# Fitting a nanobody to 6-carboxy-5,6,7,8-tetrahydropterin synthase

How do you cover a greasy surface that has acidic side chains around it? Nonpolar groups favor burial, while carboxylates need water or a polar partner. This site on 6-carboxy-5,6,7,8-tetrahydropterin synthase from Spirochaetaceae posed both demands to a nanobody. Every structure here, and every gain, loss or tie, was computed rather than measured.

Target sequence: MINSASEVYMYFLKVESEFSAALYLSNCDDSYKGMHGHDFDVIVTLYSKELKDGMVYDYTQIKSSLNELAQSLDLVLLNDKPPFSELNPTVESIAKYFYDNLIEELEDLPIYEVEVIQTKGLSASFRPNV

Starting nanobody: EVQLVESGGGLVQAGGSLRLSCAASGSISSKYTMGWYRQAPGKQRVVVASIQSDGTTNYSNSVKGRFTISRDNAKNTVYLQMNSLKPEDTAVYYCWLFDERKRFYWGQGTQVTVSS

The predicted pose of the binder on its target:
Amino acid sequence: MINSASEVYMYFLKVESEFSAALYLSNCDDSYKGMHGHDFDVIVTLYSKELKDGMVYDYTQIKSSLNELAQSLDLVLLNDKPPFSELNPTVESIAKYFYDNLIEELEDLPIYEVEVIQTKGLSASFRPNV
Amino acid sequence: EVQLVESGGGLVQAGGSLRLSCAASGSISSKYTMGWYRQAPGKQRVVVASIQSDGTTNYSNSVKGRFTISRDNAKNTVYLQMNSLKPEDTAVYYCWLFDERKRFYWGQGTQVTVSS
Repeated sequence: MINSASEVYMYFLKVESEFSAALYLSNCDDSYKGMHGHDFDVIVTLYSKELKDGMVYDYTQIKSSLNELAQSLDLVLLNDKPPFSELNPTVESIAKYFYDNLIEELEDLPIYEVEVIQTKGLSASFRPNV
Repeated sequence: EVQLVESGGGLVQAGGSLRLSCAASGSISSKYTMGWYRQAPGKQRVVVASIQSDGTTNYSNSVKGRFTISRDNAKNTVYLQMNSLKPEDTAVYYCWLFDERKRFYWGQGTQVTVSS
């Protein structure tokens, strides 16, 4: 109660990966209805007030899991893969997809944000607790 | 540049079978995914099946268990075996290819008509 901690700082760790996929969007502007290939960058930002062994999270674990997940989408038509068989594969929904799969796989993963960037400067983020 | 040519479409009664083929030619990269989508009149295109270079397959729920996709890498050809056909399967079936150069190609389509 009395402790208005001077430790207001937080550490942030960013890890990135990339993949190339084809997709189409349903019930959208005609310019987005065609099948198109895109490059995607995925940036996962983790956070913590405290470090464990000097790290926010084990670098090897998060990099390996992120790279494996991104690789699973490489050279894929996203619309073939759940949930995108029922949900448009937008930069927003892809960001949520990465969040959901990473938190499912890795214990105590302190995700602040998952950002997905499409080649032409179009990006979206998912933040679980904001 | 890549060209795709579909064949094997036609008229078939419900419960019957058809086998579609799609041959790819031109400047094809060493890794690529091929597949099929279909479009019924007045409807949006929907995915049917795909197969990656390593043989990994994906199917839409509506065709799972009835359709089988396969590929012959030596011929750059993909096949779609369609069994237990239903009137709802009536559509133009398009072959597609997505390659390492991030280019998406599709064919001119082949008509499949399933009569009751």

Numbering runs sequentially along each chain, without an antibody scheme.

At the start, the nanobody's Phe98 and Phe104 in CDR3 lay against the target's strands, and Lys102 paired with target Asp39. CDR1 met the loop carrying target Leu75, and CDR2 reached target Asp80. A script chose the changes, applying each trial to the current lead, initially this starting design.

## Trial 1: F98N+F104I

With F98N+F104I in CDR3, predicted affinity fell. Phe98 had covered target Ser20, Ala21, Ala22, Gly37 and Leu75, while Phe104 had met Ala22 and Met35. The variant could not be placed reliably, so its contacts were unknown. Small target residues leave backbone exposed for a flat ring to cover, which Asn and Ile probably did poorly.

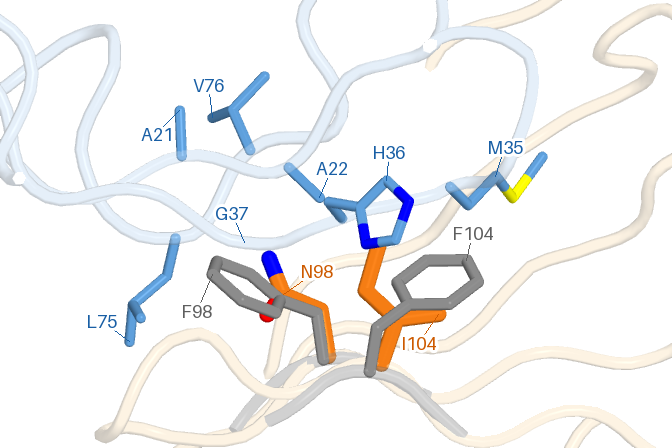
F98N+F104I laid onto the earlier pose, with old side chains gray, new ones orange and target residues, including Ala22, Met35 and Leu75, blue. Here and below, any dashes link polar atoms that lie close in one sampled model; the description keeps to bonds found in a majority of the models.

## Trial 2: K31R+R103N

K31R+R103N outperformed the start in silico and became the current lead. In CDR1, Arg31 kept the contact Lys31 had made with target Leu75 and added a salt bridge to Asp74, a pairing suited to its broad guanidinium group. Neither residue at CDR3 position 103 touched the target consistently. The bridge was the likelier cause, though it was not isolated.

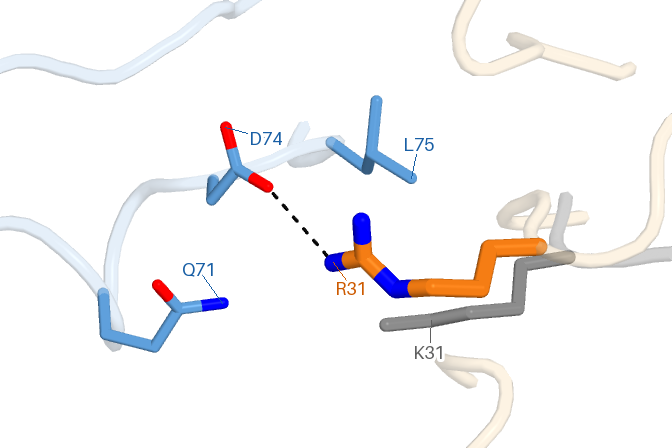
K31R beside target Gln71, Asp74 and Leu75.

## Trial 3: Y32W+F98W

Y32W+F98W left the nanobody far less likely to bind, by the model, with no dependable pose. Its Tyr32 in CDR1 had made no lasting target contact, whereas Phe98 sat centrally. An indole may have been too large there, or Trp32 may have disturbed CDR1.

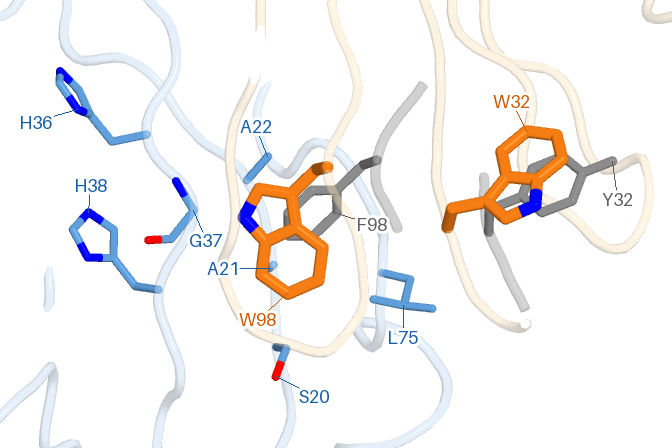
Y32W+F98W with target Ser20, Ala22, Gly37 and Leu75.

## Trial 4: T33L+R101G

The modelled interaction got stronger with T33L+R101G, and both were carried forward. In CDR1, Thr33 had hydrogen-bonded to the backbone of target Leu75. Leu33 gave that up to nestle against Leu75, Val76 and Leu77, a sensible match for an aliphatic patch. CDR3 position 101 had no persistent contact before or after, although glycine could have helped by freeing the loop. Contacts shifted elsewhere too, with the nanobody's Trp96 gaining target Met35.

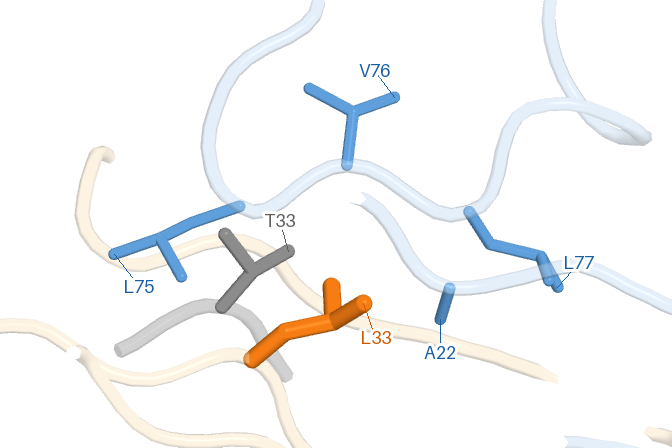
T33L beside target Ala22, Leu75, Val76 and Leu77.

## Trial 5: L33F+N58S

L33F+N58S was far inferior by the score, and its placement was uncertain. It replaced the leucine on the target's Leu75–Leu77 patch and shortened Asn58, a CDR2 residue resting against target Asp80. A rigid ring may have fitted the patch badly, but the loss at 58 could also have mattered.

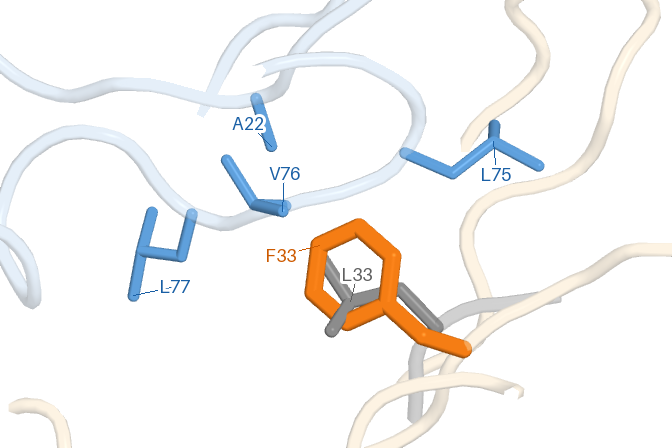
L33F near target Leu75, Val76 and Leu77.

## Trial 6: L33S+F104L

L33S+F104L underperformed the current lead in silico. Ser33 restored the hydrogen bond to the target's Leu75 backbone but surrendered leucine's nonpolar contacts. Leu104 retained target Ala22 and Met35 while losing His36, which Phe104 had reached in the lead. The pose also shifted, and new framework contacts apparently did not compensate for the smaller side chains.

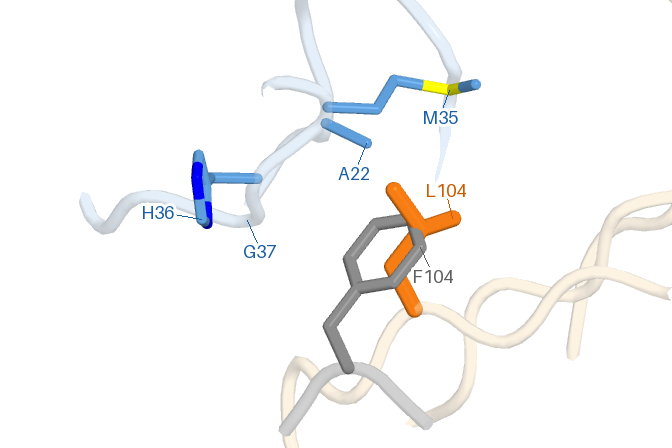
F104L beside target Ala22, Met35, His36 and Gly37.

## Trial 7: F98L+F104H

Predicted affinity dropped steeply with F98L+F104H, and no trustworthy pose emerged. Both CDR3 phenylalanines had lain across the target's strands. Leucine kept hydrophobicity and histidine kept a ring, but the result suggested that at least one position needed both properties.

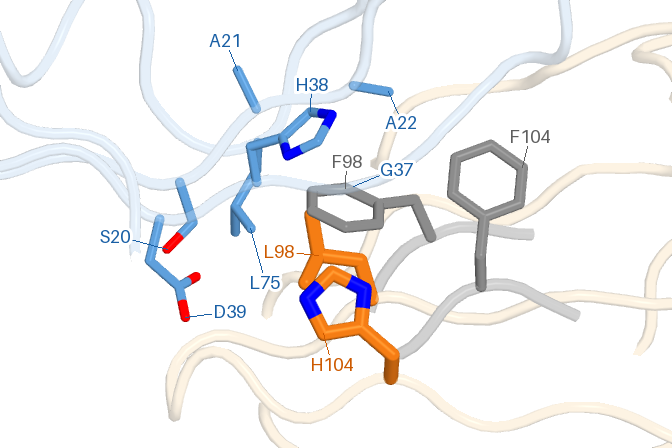
F98L+F104H with target Ser20, Ala22, Gly37 and Leu75.

## Trial 8: S50N+F104N

S50N+F104N weakened the modelled interaction. In CDR2, Asn50 preserved Ser50's hydrogen bond to target Asp80. Asn104 found a hydrogen bond to the target's Gly37 backbone, but lost the ring's contacts with Ala22, Met35 and His36. That exchange was the more plausible cost, since a new hydrogen bond largely replaces one already made with water.

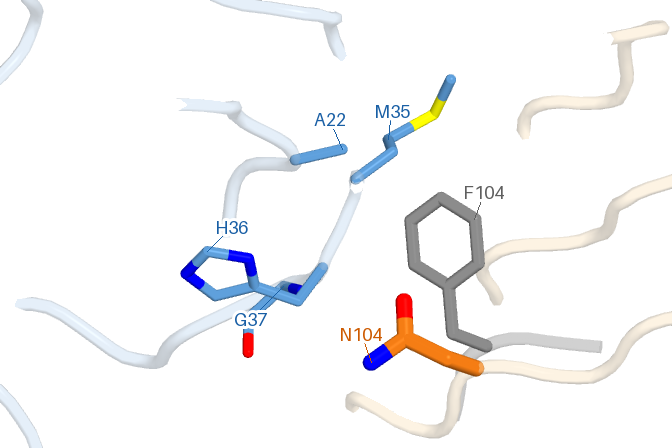
F104N beside target Ala22, Met35, His36 and Gly37.

## Trial 9: K102D

K102D left predicted affinity about level, and the current lead stayed. In CDR3, Lys102 had touched target Ser20 and formed a salt bridge with Asp39. Asp102 instead contacted His38 and Asp39, putting like charges close together. Tolerance of this reversal implied that the bridge was worth little, perhaps because water screened it.

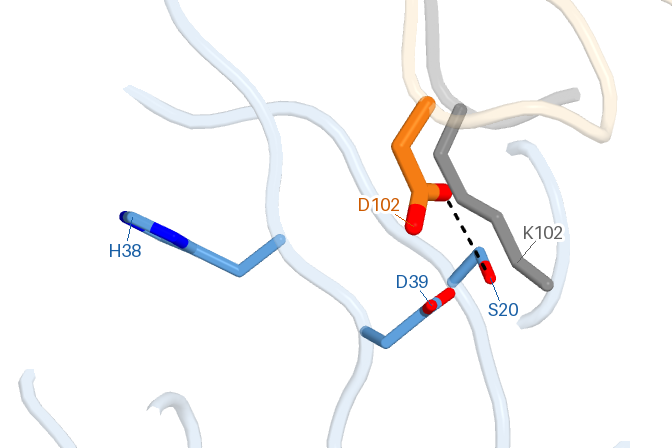
K102D near target Ser20, His38 and Asp39.

## Trial 10: Q52R+N58Y

Q52R+N58Y in CDR2 made binding less likely, by the model. Gln52 had only grazed target Leu75 and Val76, whereas Arg52 leaned on Leu75 and hydrogen-bonded to the Asp74 backbone. Tyr58 kept target Asp80 and added Val76 and Lys81. These richer contacts did not explain the decline.

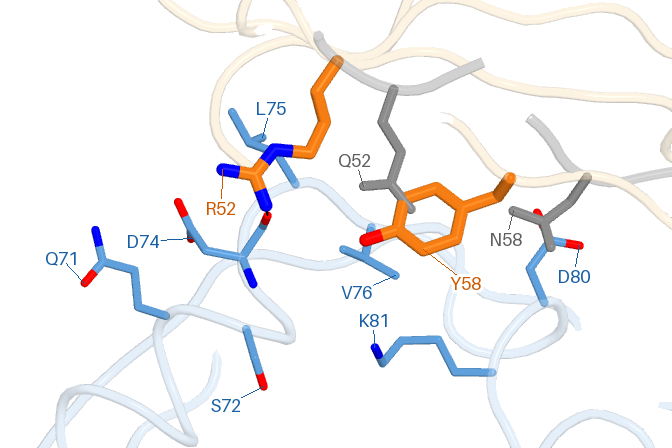
Q52R+N58Y with target Asp74, Leu75, Val76, Asp80 and Lys81.

## Trial 11: D99F

D99F alone outperformed the current lead by a wide margin in silico and replaced it. Old and new side chains at this CDR3 position both merely brushed target Leu75, so direct contact did not account for the gain. Nearby, the Gly101 backbone gained a hydrogen bond to target Asp39, while Lys102 lost its bridge to that residue and Phe104 left Ala22. Phe99 may have reshaped the loop, and removing a negative charge near an acidic site may also have helped.

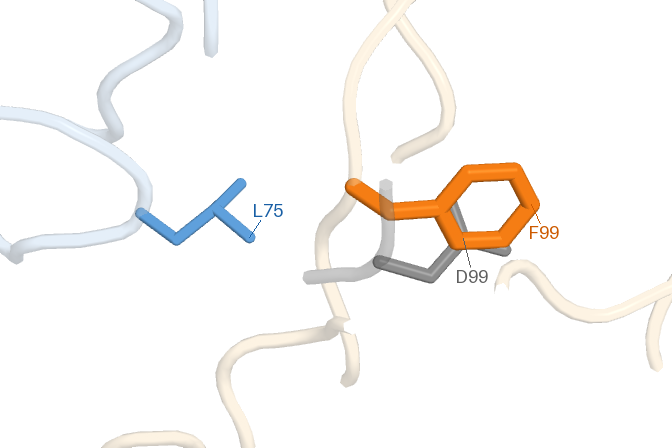
D99F beside target Leu75.

## Trial 12: F99L+G101H

With F99L+G101H, the modelled interaction became much weaker. Leu99 skimmed target Leu75 just as Phe99 had, but His101 lost the backbone hydrogen bond to target Asp39. Glycine can adopt backbone angles that other residues resist, which might have allowed that bond, though losing the ring at 99 could also have altered the loop.

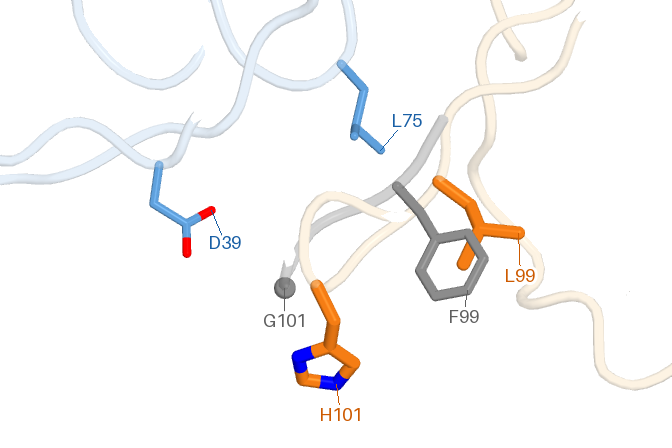
F99L+G101H with target Asp39 and Leu75.

## Trial 13: R31Y+Q52M

By the score, R31Y+Q52M was far inferior. Tyr31 held no consistent contact, forfeiting both the salt bridge to target Asp74 and the contact with Leu75. In CDR2, Met52 settled against target Val76, which glutamine had scarcely reached. Losing Arg31 seemed the main cost, in keeping with trial 2.

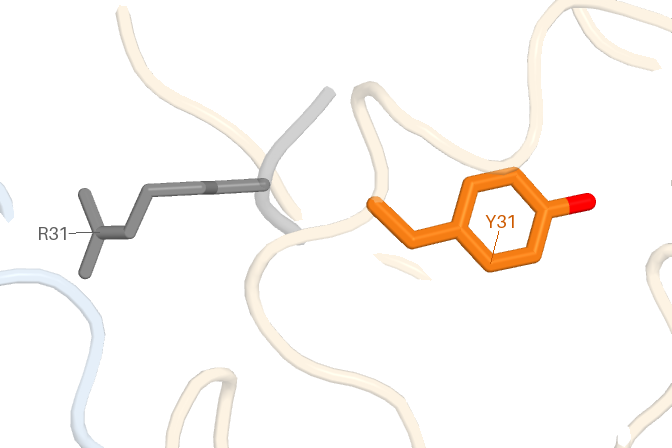
R31Y, with the old binder laid onto the new pose and no target residue close enough to draw.

## Trial 14: F99M

F99M lowered predicted affinity. Met99 stayed at the fringe of target Leu75, and the nanobody's Phe104 even regained target Ala22, so the contacts offered no explanation. Since methionine is also uncharged and nonpolar, Phe99 probably contributed something beyond removing aspartate, perhaps its rigid shape.

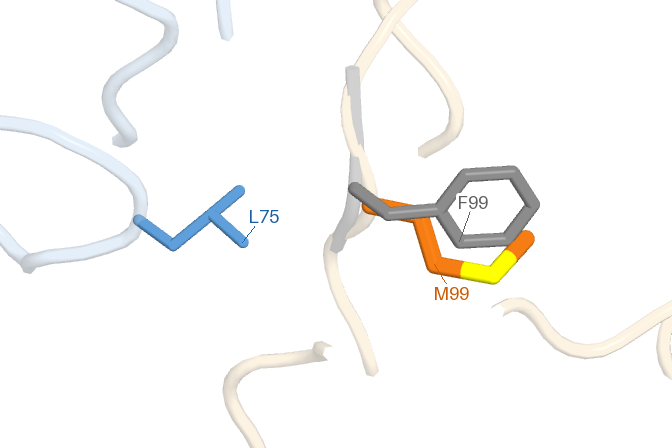
F99M beside target Leu75.

## Trial 15: R31H+L33S

R31H+L33S underperformed badly in silico, and the model could not settle on a pose. Arg31 and Leu33 had together gripped the target loop from Asp74 to Leu77. Histidine is shorter than arginine and mostly neutral, and serine offers little nonpolar surface, so both holds may have loosened.

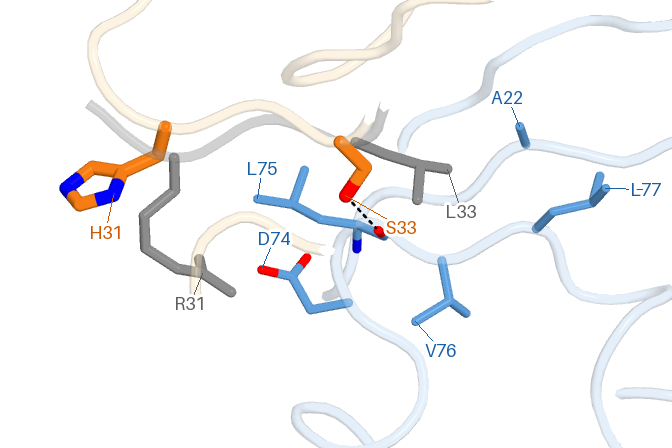
R31H+L33S with target Asp74, Leu75, Val76 and Leu77.

## Trial 16: L33M+K102D

The nanobody was less likely to bind with L33M+K102D, by the model. Met33 touched target Leu75, Val76 and Leu77, as leucine had. Lys102 had been only marginally in contact, while Asp102 met target Thr119 and sat near the like charge of Asp39. Methionine's flexibility may have carried a cost, but K102D had been neutral only before CDR3's contacts changed, so repulsion remained possible.

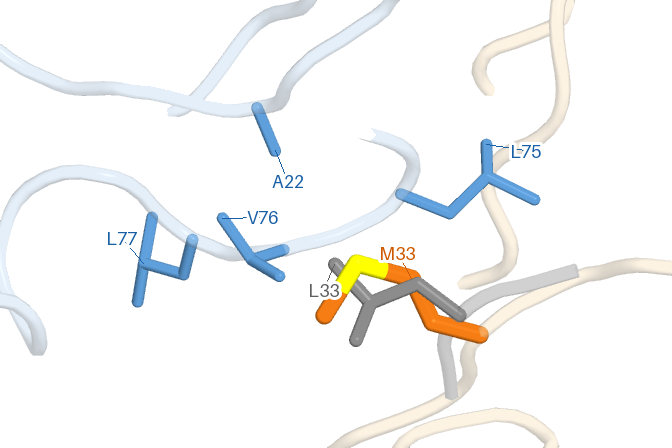
L33M beside target Ala22, Leu75, Val76 and Leu77.

## The resulting design

The best design came from trial 11 and carried K31R+T33L+D99F+R101G+R103N. Its predicted affinity was far above the start's, with a confidently modelled interface.

Final nanobody: EVQLVESGGGLVQAGGSLRLSCAASGSISSRYLMGWYRQAPGKQRVVVASIQSDGTTNYSNSVKGRFTISRDNAKNTVYLQMNSLKPEDTAVYYCWLFFEGKNFYWGQGTQVTVSS

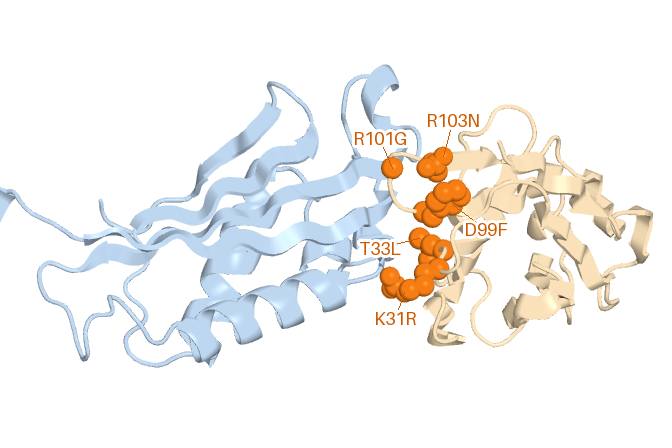
The whole final complex, with the target pale blue, the binder pale orange and side chains differing from the start as orange spheres.

## What this target wants

Against the target's Asp74–Leu77 loop, the predictions favored arginine at nanobody position 31 for the carboxylate and leucine at 33 for the aliphatic patch. Against the strands, they favored phenylalanine at 98 and 104, covering the area around target Ala22, Gly37 and Met35. Most of these preferences came from paired changes, so individual contributions remained uncertain.

The clearest single preference was phenylalanine at 99, apparently acting indirectly. It accompanied a Gly101 backbone hydrogen bond to target Asp39, while the Lys102 salt bridge proved dispensable in the model. The nanobody's small polar Ser50 and Asn58 served target Asp80, and its nonpolar Val47 and Trp96 helped cover Met35.

The predictions argued against trading nonpolar coverage for a lone hydrogen bond, replacing the CDR3 phenylalanines, or enlarging CDR2 side chains simply to add contacts.